The target is an enzyme component of the inner spore coat of Bacillales, possibly just one domain of it. The binding site is a mostly helical surface with adjoining loops, mixing hydrophobic and charged side chains.

Target sequence: MWFYEKALQFPVRVSKCDVRMAKFLFEAYGGPNGPLSQALCYLNQRYTMPPQVIAILNDIGTEELAHLEMVATMIYKLTKDATVEQLVDAGLGGYYAEHGRDLFYQNAQGVRWTASYIQAVGDPIANLNEDIALEERGRAMYQNLIDLTDDVDLQDALKFLRERDIVHSLRFREAVEILKGEEFETGKE

Starting 66-residue minibinder: SILDNIDMIRRAKDLFRRLGRGEDVSEREFRRIERRNLDYLRRTSLEAYYAFAPIFAGFYREFYGN

The predicted pose of the binder on its target:
Amino acid sequence: MWFYEKALQFPVRVSKCDVRMAKFLFEAYGGPNGPLSQALCYLNQRYTMPPQVIAILNDIGTEELAHLEMVATMIYKLTKDATVEQLVDAGLGGYYAEHGRDLFYQNAQGVRWTASYIQAVGDPIANLNEDIALEERGRAMYQNLIDLTDDVDLQDALKFLRERDIVHSLRFREAVEILKGEEFETGKE
Amino acid sequence: SILDNIDMIRRAKDLFRRLGRGEDVSEREFRRIERRNLDYLRRTSLEAYYAFAPIFAGFYREFYGN
Repeated sequence: MWFYEKALQFPVRVSKCDVRMAKFLFEAYGGPNGPLSQALCYLNQRYTMPPQVIAILNDIGTEELAHLEMVATMIYKLTKDATVEQLVDAGLGGYYAEHGRDLFYQNAQGVRWTASYIQAVGDPIANLNEDIALEERGRAMYQNLIDLTDDVDLQDALKFLRERDIVHSLRFREAVEILKGEEFETGKE
Repeated sequence: SILDNIDMIRRAKDLFRRLGRGEDVSEREFRRIERRNLDYLRRTSLEAYYAFAPIFAGFYREFYGN
């Protein structure tokens, strides 16, 4: 069943061509708090994590690659039928002049993705606390993106991503408690 | 293209999940996926390339190294 293995984690449907919203979604695609930053942070950290938490970093890090896939798909579907005039009118004229119709890792304001967005400091507890904060910033970013569109189908996909970041934050909190040997109380956020 | 980028993200994700689950993945398949992803990133984001290349190197040492 190779087709189902290539399906997105959540369906990405859009109601219309919306280049303005596609520009905002670059905040998730190449911004500091989006799934590229999350995936690369966690997958870089897993390399040296204690064995009891490696699986958590791998699961969440690879899930964030699935989220990056969803965001890239959102931008594609919102722009695939756009004219150059529509790109310019939405504020992507400079982007188009440099990159054409290619996807390039930058935030909504045109700041290129940088490895300075991710951290690994050799201490498992410090790294996991960074991961908690990063997932919380991702959740907030998705809420801001939800607020910027009236497309219900797009909102549904962004709400899915927001909820996954909530779950990821909880899993990283549990990982901290595993390493400290302290009981993690379910439901406390 | 955007569709090619999406496919490369998906293949890296699947590779790392398979290895993390303990599935056997040939060294040749690993290197093919690695090359395609890193070649794309080198053209589209040098910063992401430098962050992603160590991830592939770490997986390689863990699952194919001595």

The binder rests mainly on its first and third helices. Each step alters the incumbent, the best design so far. Replaced residues are the binder's, and the partners they touch are the target's. Every structure and effect described is computed, not measured.

## Step 1: A48G

Ala48, in helix 3, packs against target Trp113. For the A48G variant, the interface is predicted to bind worse. Glycine makes no steady contact, although binder Phe52 gains target Leu65. Losing the methyl group probably costs both packing and helix stability.

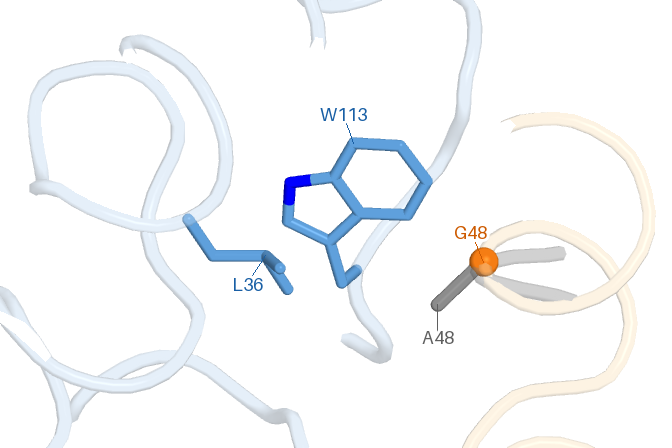
A48G beside target Leu36 and Trp113, with the old side chain gray, the new one orange and target residues blue. Dashes in these pictures mark polar contacts in a single prediction; some don't hold up in repeat predictions, and the text doesn't count them.

## Step 2: A51D

Ala51, a turn further along, also rests on target Trp113. Predicted binding is greatly diminished by A51D. The model cannot place this variant reliably, plausibly because a carboxylate is costly to bury against a hydrophobic patch.

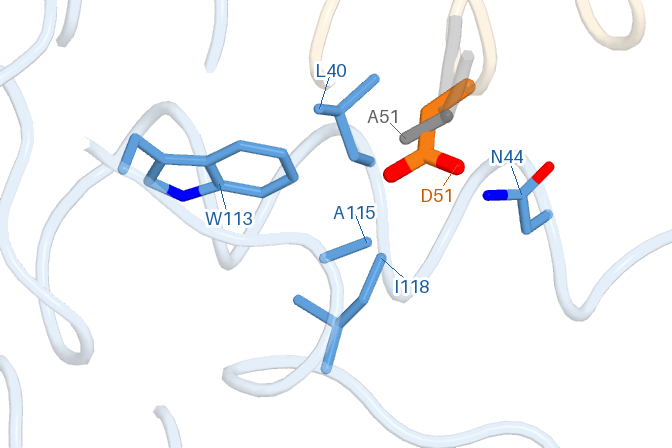
A51D with target Leu40, Asn44 and Trp113.

## Step 3: L3Y+F59Y

Leu3 in helix 1 touches target Tyr76, and Phe59 in helix 3 lies against target Arg46. The computed binding outlook for L3Y+F59Y is positive, and it becomes the incumbent. Tyr3 moves to target Tyr4, which binder Ile6 and Arg10 now also reach. Tyr59 keeps its packing and adds hydrogen bonds to target Arg46 and Asn58. Either replacement could account for the gain.

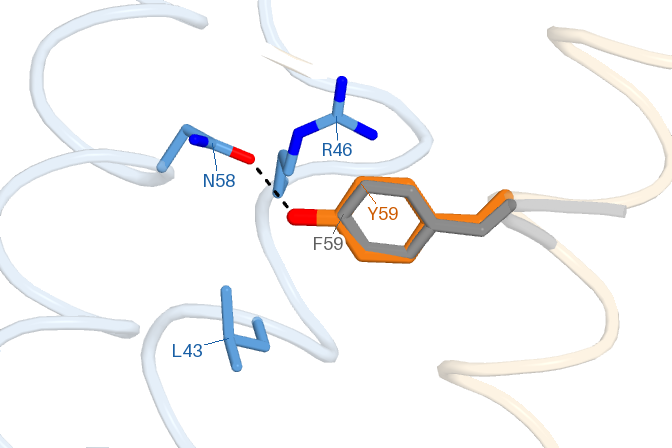
F59Y with target Leu43, Arg46 and Asn58.

## Step 4: Y3V+R10Q

Tyr3 and Arg10 both pack on target Tyr4; Arg10 also bonds to its backbone and forms a salt bridge with target Glu69. The binder bearing Y3V+R10Q is expected to engage far less tightly than the incumbent. Val3 retains Tyr4, while Gln10 touches target Phe3 and Glu69 without either of arginine's polar links. The lost ring and lost charge cannot be separated here.

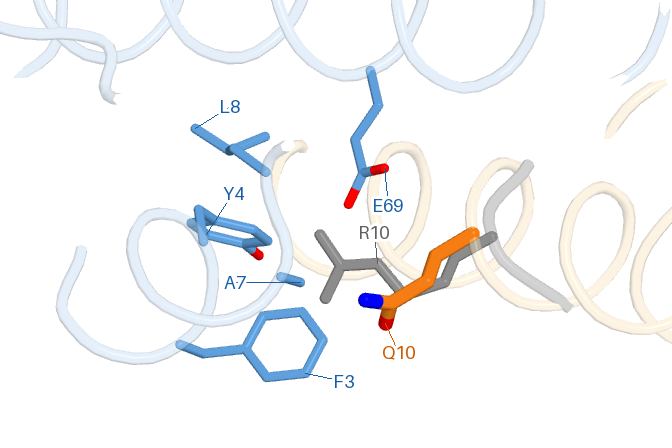
R10Q with target Phe3, Tyr4 and Glu69.

## Step 5: K13R

Lys13, in helix 1, lies across target Thr62, Leu65 and Ala66 and pairs with Glu69. For the K13R variant, modelled binding is worse. Arginine keeps the packing and bonds to the Thr62 backbone, but the salt bridge goes, and binder Tyr3 and Ile6 leave target Tyr4. Despite its equal charge, the larger group seems to fit less well.

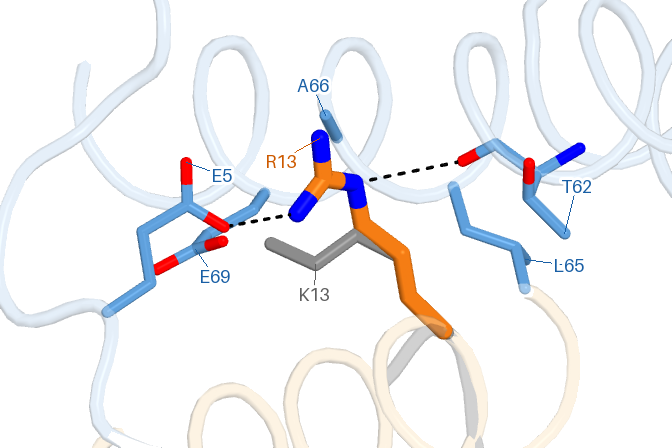
K13R with target Thr62, Leu65, Ala66 and Glu69.

## Step 6: I55L

Ile55, in helix 3, contacts target Leu40, Leu43 and Asn44. Predicted binding is diminished by I55L. Leucine keeps Leu43 but trades the other two for Tyr47, and binder Ala48 loses target Trp113. The different branching may shift how the helix sits.

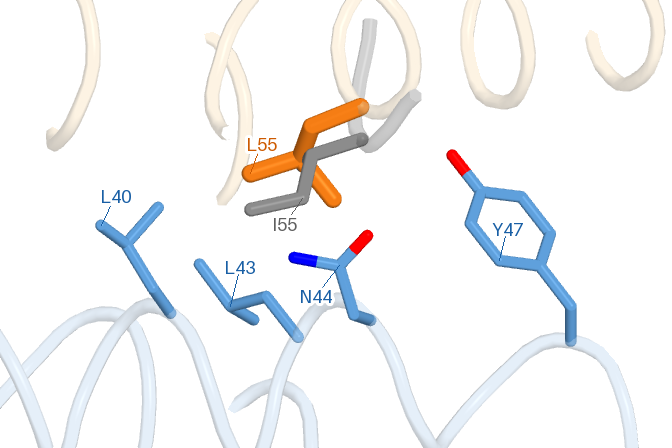
I55L with target Leu40, Leu43, Asn44 and Tyr47.

## Step 7: D7A

Asp7, in helix 1, sits against target Tyr4. The computed outlook for D7A is positive, so it is carried forward. Alanine touches the same residue, and the contacts alone do not explain the gain. It may help by favoring the helix and removing a charge beside the ring.

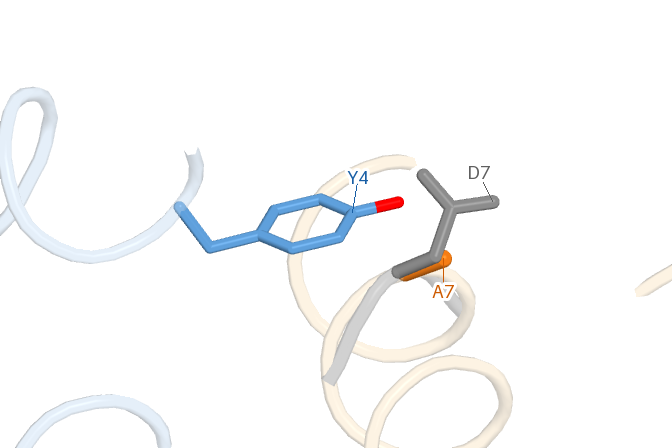
D7A with target Tyr4.

## Step 8: A7W+L41F

Ala7 packs on target Tyr4, while Leu41 in helix 2 only grazes target Tyr105. With A7W+L41F, predicted engagement is much weaker than the incumbent's. Phe41 settles on Tyr105, but Trp7 finds no steady partner. Tryptophan may be too bulky here, though neither replacement is tested alone.

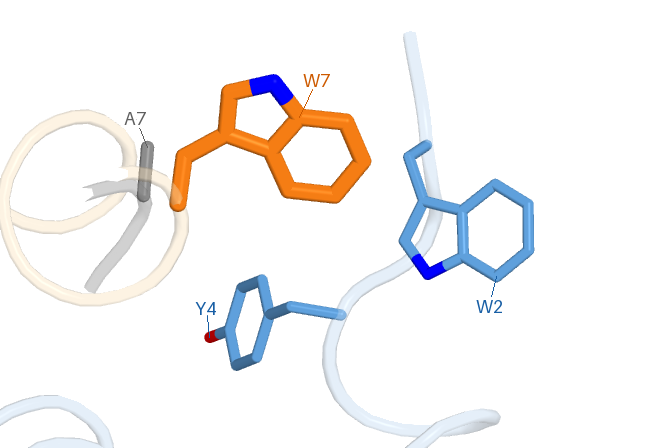
A7W with target Trp2 and Tyr4.

## Step 9: T44V

Thr44, in helix 2, brushes target Phe104. The T44V variant is predicted to bind about the same, and the incumbent stays. Valine's contact is equally faint, although binder Ala48 gains target Tyr105. This position appears peripheral.

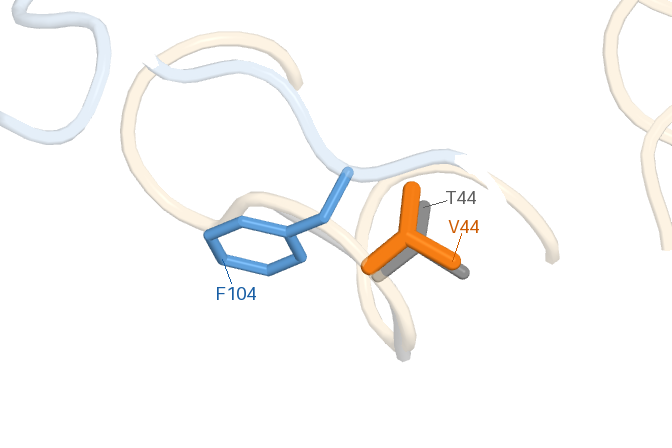
T44V with target Phe104.

## Step 10: K13R

In the incumbent that now carries Ala7, Lys13 still spans target Thr62, Leu65 and Ala66 and pairs with Glu69. Modelled binding is greatly diminished by K13R. Arginine again exchanges the salt bridge for a bond to the Thr62 backbone, suggesting that lysine's geometry suits Glu69 better.

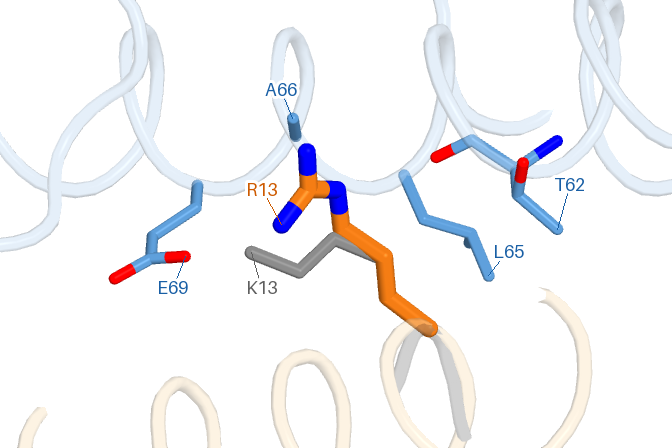
K13R with target Thr62, Leu65, Ala66 and Glu69.

## Step 11: T44V+A48L+A51V

Thr44 grazes target Phe104, and both alanines touch target Trp113. Ala51 also meets target Leu40 and bonds through its backbone to Asn44. The computed outlook for T44V+A48L+A51V is positive, and all three enter the incumbent.

Leu48 reaches target Leu36, Tyr105 and Trp113, Val51 keeps Leu40 and Trp113, and binder Asn5 gains target Leu103 and Tyr105. Val44 stays marginal and was neutral alone, so fuller hydrophobic packing from positions 48 and 51 together is the likely reason.

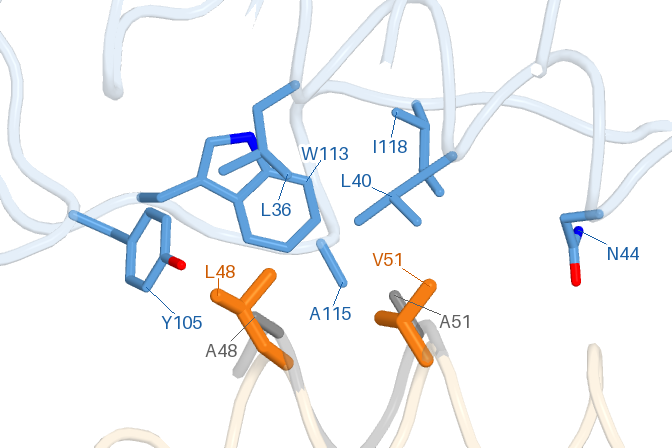
A48L+A51V with target Leu36, Leu40, Tyr105 and Trp113.

## Step 12: K13S+L48S+R61H

Lys13 holds its packing and salt bridge to target Glu69, Leu48 spans target Leu36, Tyr105 and Trp113, and Arg61 has no steady partner. The binder bearing K13S+L48S+R61H is expected to engage far less tightly. Ser13 packs only on Leu65 and bonds to the Thr62 backbone, Ser48 keeps only Trp113, and His61 remains unengaged. The two shortened side chains probably explain the loss.

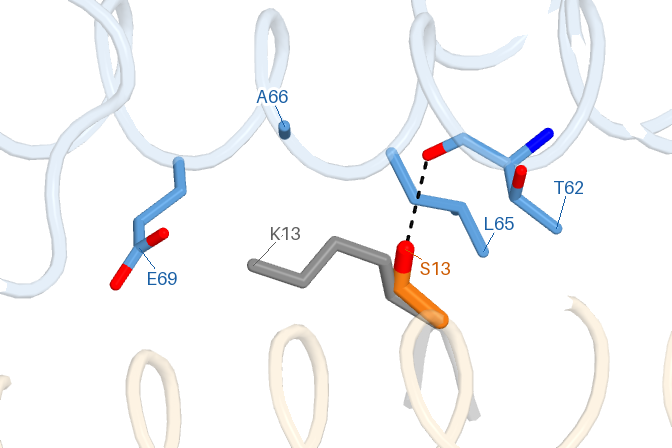
K13S with target Thr62, Leu65, Ala66 and Glu69.

## Step 13: Y3F+E62Q

Tyr3 packs on target Met1 and Tyr4, and Glu62 in helix 3 forms a salt bridge with target Arg46. For Y3F+E62Q, predicted binding is little different, and neither replacement is kept. Binder Phe3 touches target Met1 and Tyr76, while Gln62 hydrogen-bonds to Arg46. Similar contacts seem to stand in for the old ones.

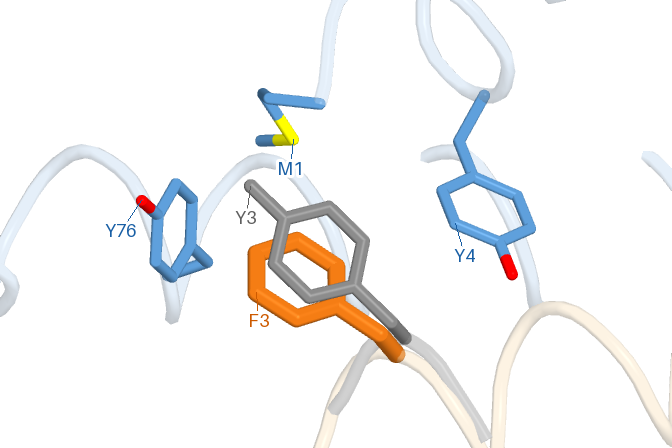
Y3F with target Met1, Tyr4 and Tyr76.

## Step 14: F52L+Y59W

Phe52 rests on target Leu40; Tyr59 packs on target Arg46 and hydrogen-bonds to Asn58. Predicted binding is sharply diminished by F52L+Y59W. Leu52 scarcely reaches Leu40, and Trp59 touches both partners without the hydrogen bond. Helix 1 also loses contacts with target Asn58 and Thr62. Either change in size could disturb the fit.

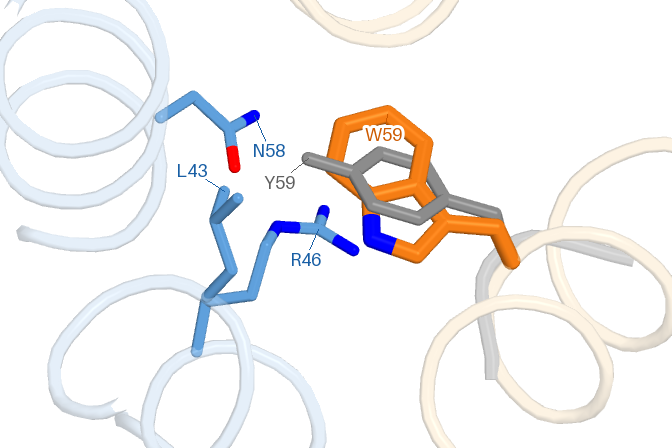
Y59W with target Leu43, Arg46 and Asn58.

## Step 15: I6P

Ile6, in helix 1, packs on target Tyr4 and Ala72. The computed outlook for I6P is strongly negative. Proline keeps only Tyr4, and binder Tyr3 loses that contact. Lacking a backbone NH, proline probably distorts the helix as well as filling less space.

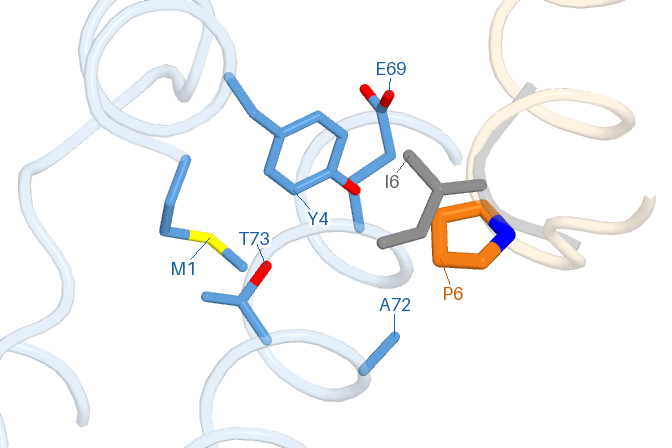
I6P with target Tyr4, Glu69 and Ala72.

## Step 16: R10Q

Arg10 lies against target Tyr4 and forms a salt bridge with Glu69. The binder bearing R10Q is expected to engage about as tightly as the incumbent, which stays. Glutamine loses Tyr4 but packs on and hydrogen-bonds to Glu69, apparently an adequate substitute. This points to Y3V, or the pairing, in step 4, although the incumbent has since changed.

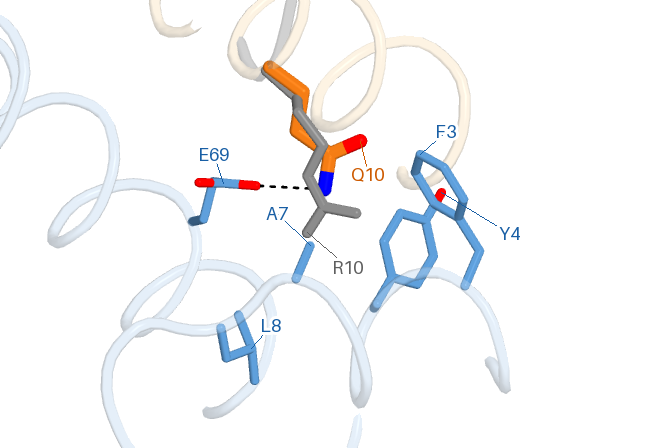
R10Q with target Tyr4 and Glu69.

## Step 17: S1N+R17I+Y59F

Ser1, at the binder's tip, grazes target Asp102. Arg17 in helix 1 packs on and hydrogen-bonds to target Thr62, and Tyr59 packs on target Arg46 and bonds to Asn58. For S1N+R17I+Y59F, modelled binding is far worse. Asn1 gains a backbone bond to Asp102, but Ile17 and Phe59 offer only packing, and binder Tyr3 and Ile6 leave target Tyr4. The lost hydrogen bonds plausibly contribute.

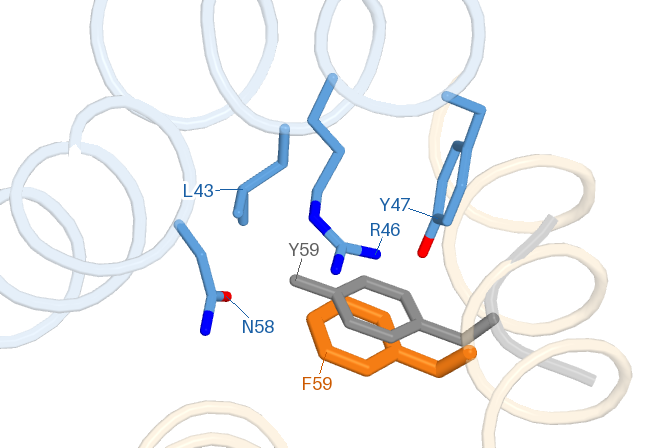
Y59F with target Leu43, Arg46 and Asn58.

## Step 18: F16Y+I55A+Y59E

Phe16 in helix 1 and Ile55 both pack on target Leu43. Ile55 also touches target Asn44, Tyr59 lies on Arg46, and Tyr59 and the Phe16 backbone both bond to Asn58. Predicted binding is greatly diminished by F16Y+I55A+Y59E. No reliable placement emerges, so the new contacts are unknown. Together, the replacements probably strip too much hydrophobic surface from around Leu43.

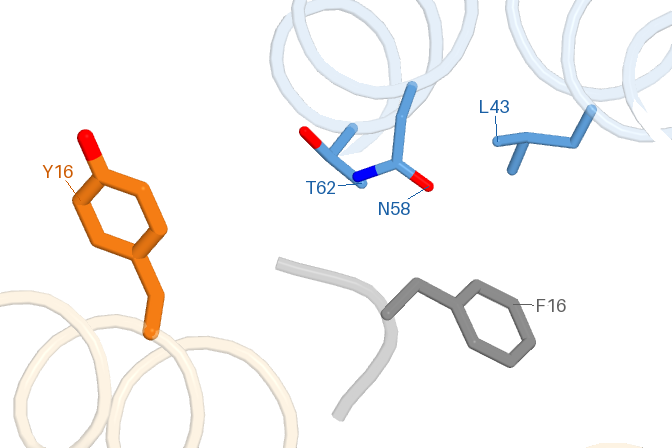
F16Y, laid onto the earlier design's pose, with target Leu43, Asn58 and Thr62.

## The resulting design

The overall best is the step 11 design, carrying L3Y+D7A+T44V+A48L+A51V+F59Y. It has a confidently modelled interface and is predicted to bind far better than the start.

Final sequence: SIYDNIAMIRRAKDLFRRLGRGEDVSEREFRRIERRNLDYLRRVSLELYYVFAPIFAGYYREFYGN

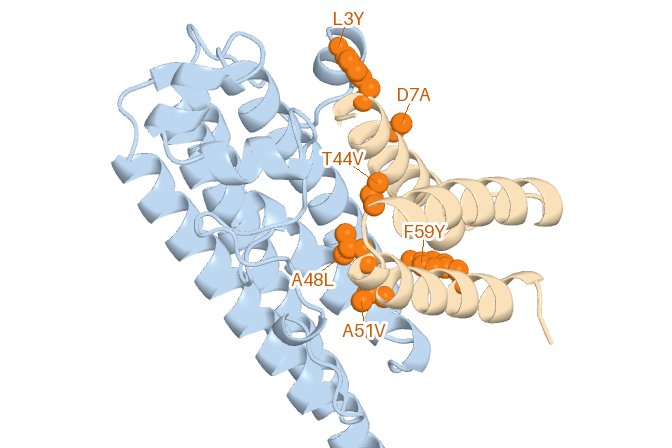
The final complex, with the target pale blue, the binder pale orange and side chains that differ from the start as orange spheres.

## What the target wants

On binder helix 1, the predictions favor an aromatic residue at 3, isoleucine at 6 and a small, uncharged residue at 7, all near target Tyr4. Lysine at 13 is preferred for pairing with target Glu69, whereas position 10 accepts arginine or glutamine. Phe16 on target Leu43 and Arg17 on target Thr62 are worth retaining, though each is changed only in combination.

On helix 3, they favor leucine at 48 and valine at 51 against the hydrophobic patch around target Trp113, with Phe52 and Ile55 covering target Leu40 and Leu43. Tyrosine at 59 appears suited to both packing on target Arg46 and bonding to Asn58, with a polar partner for Arg46 at 62. Those preferences, apart from Ile55, rest mainly on combined replacements.

The predictions argue against proline at 6, aspartate at 7 or 51, arginine at 13, glycine at 48 and leucine at 55, and less certainly against bulk at 7 or serine at 13 and 48.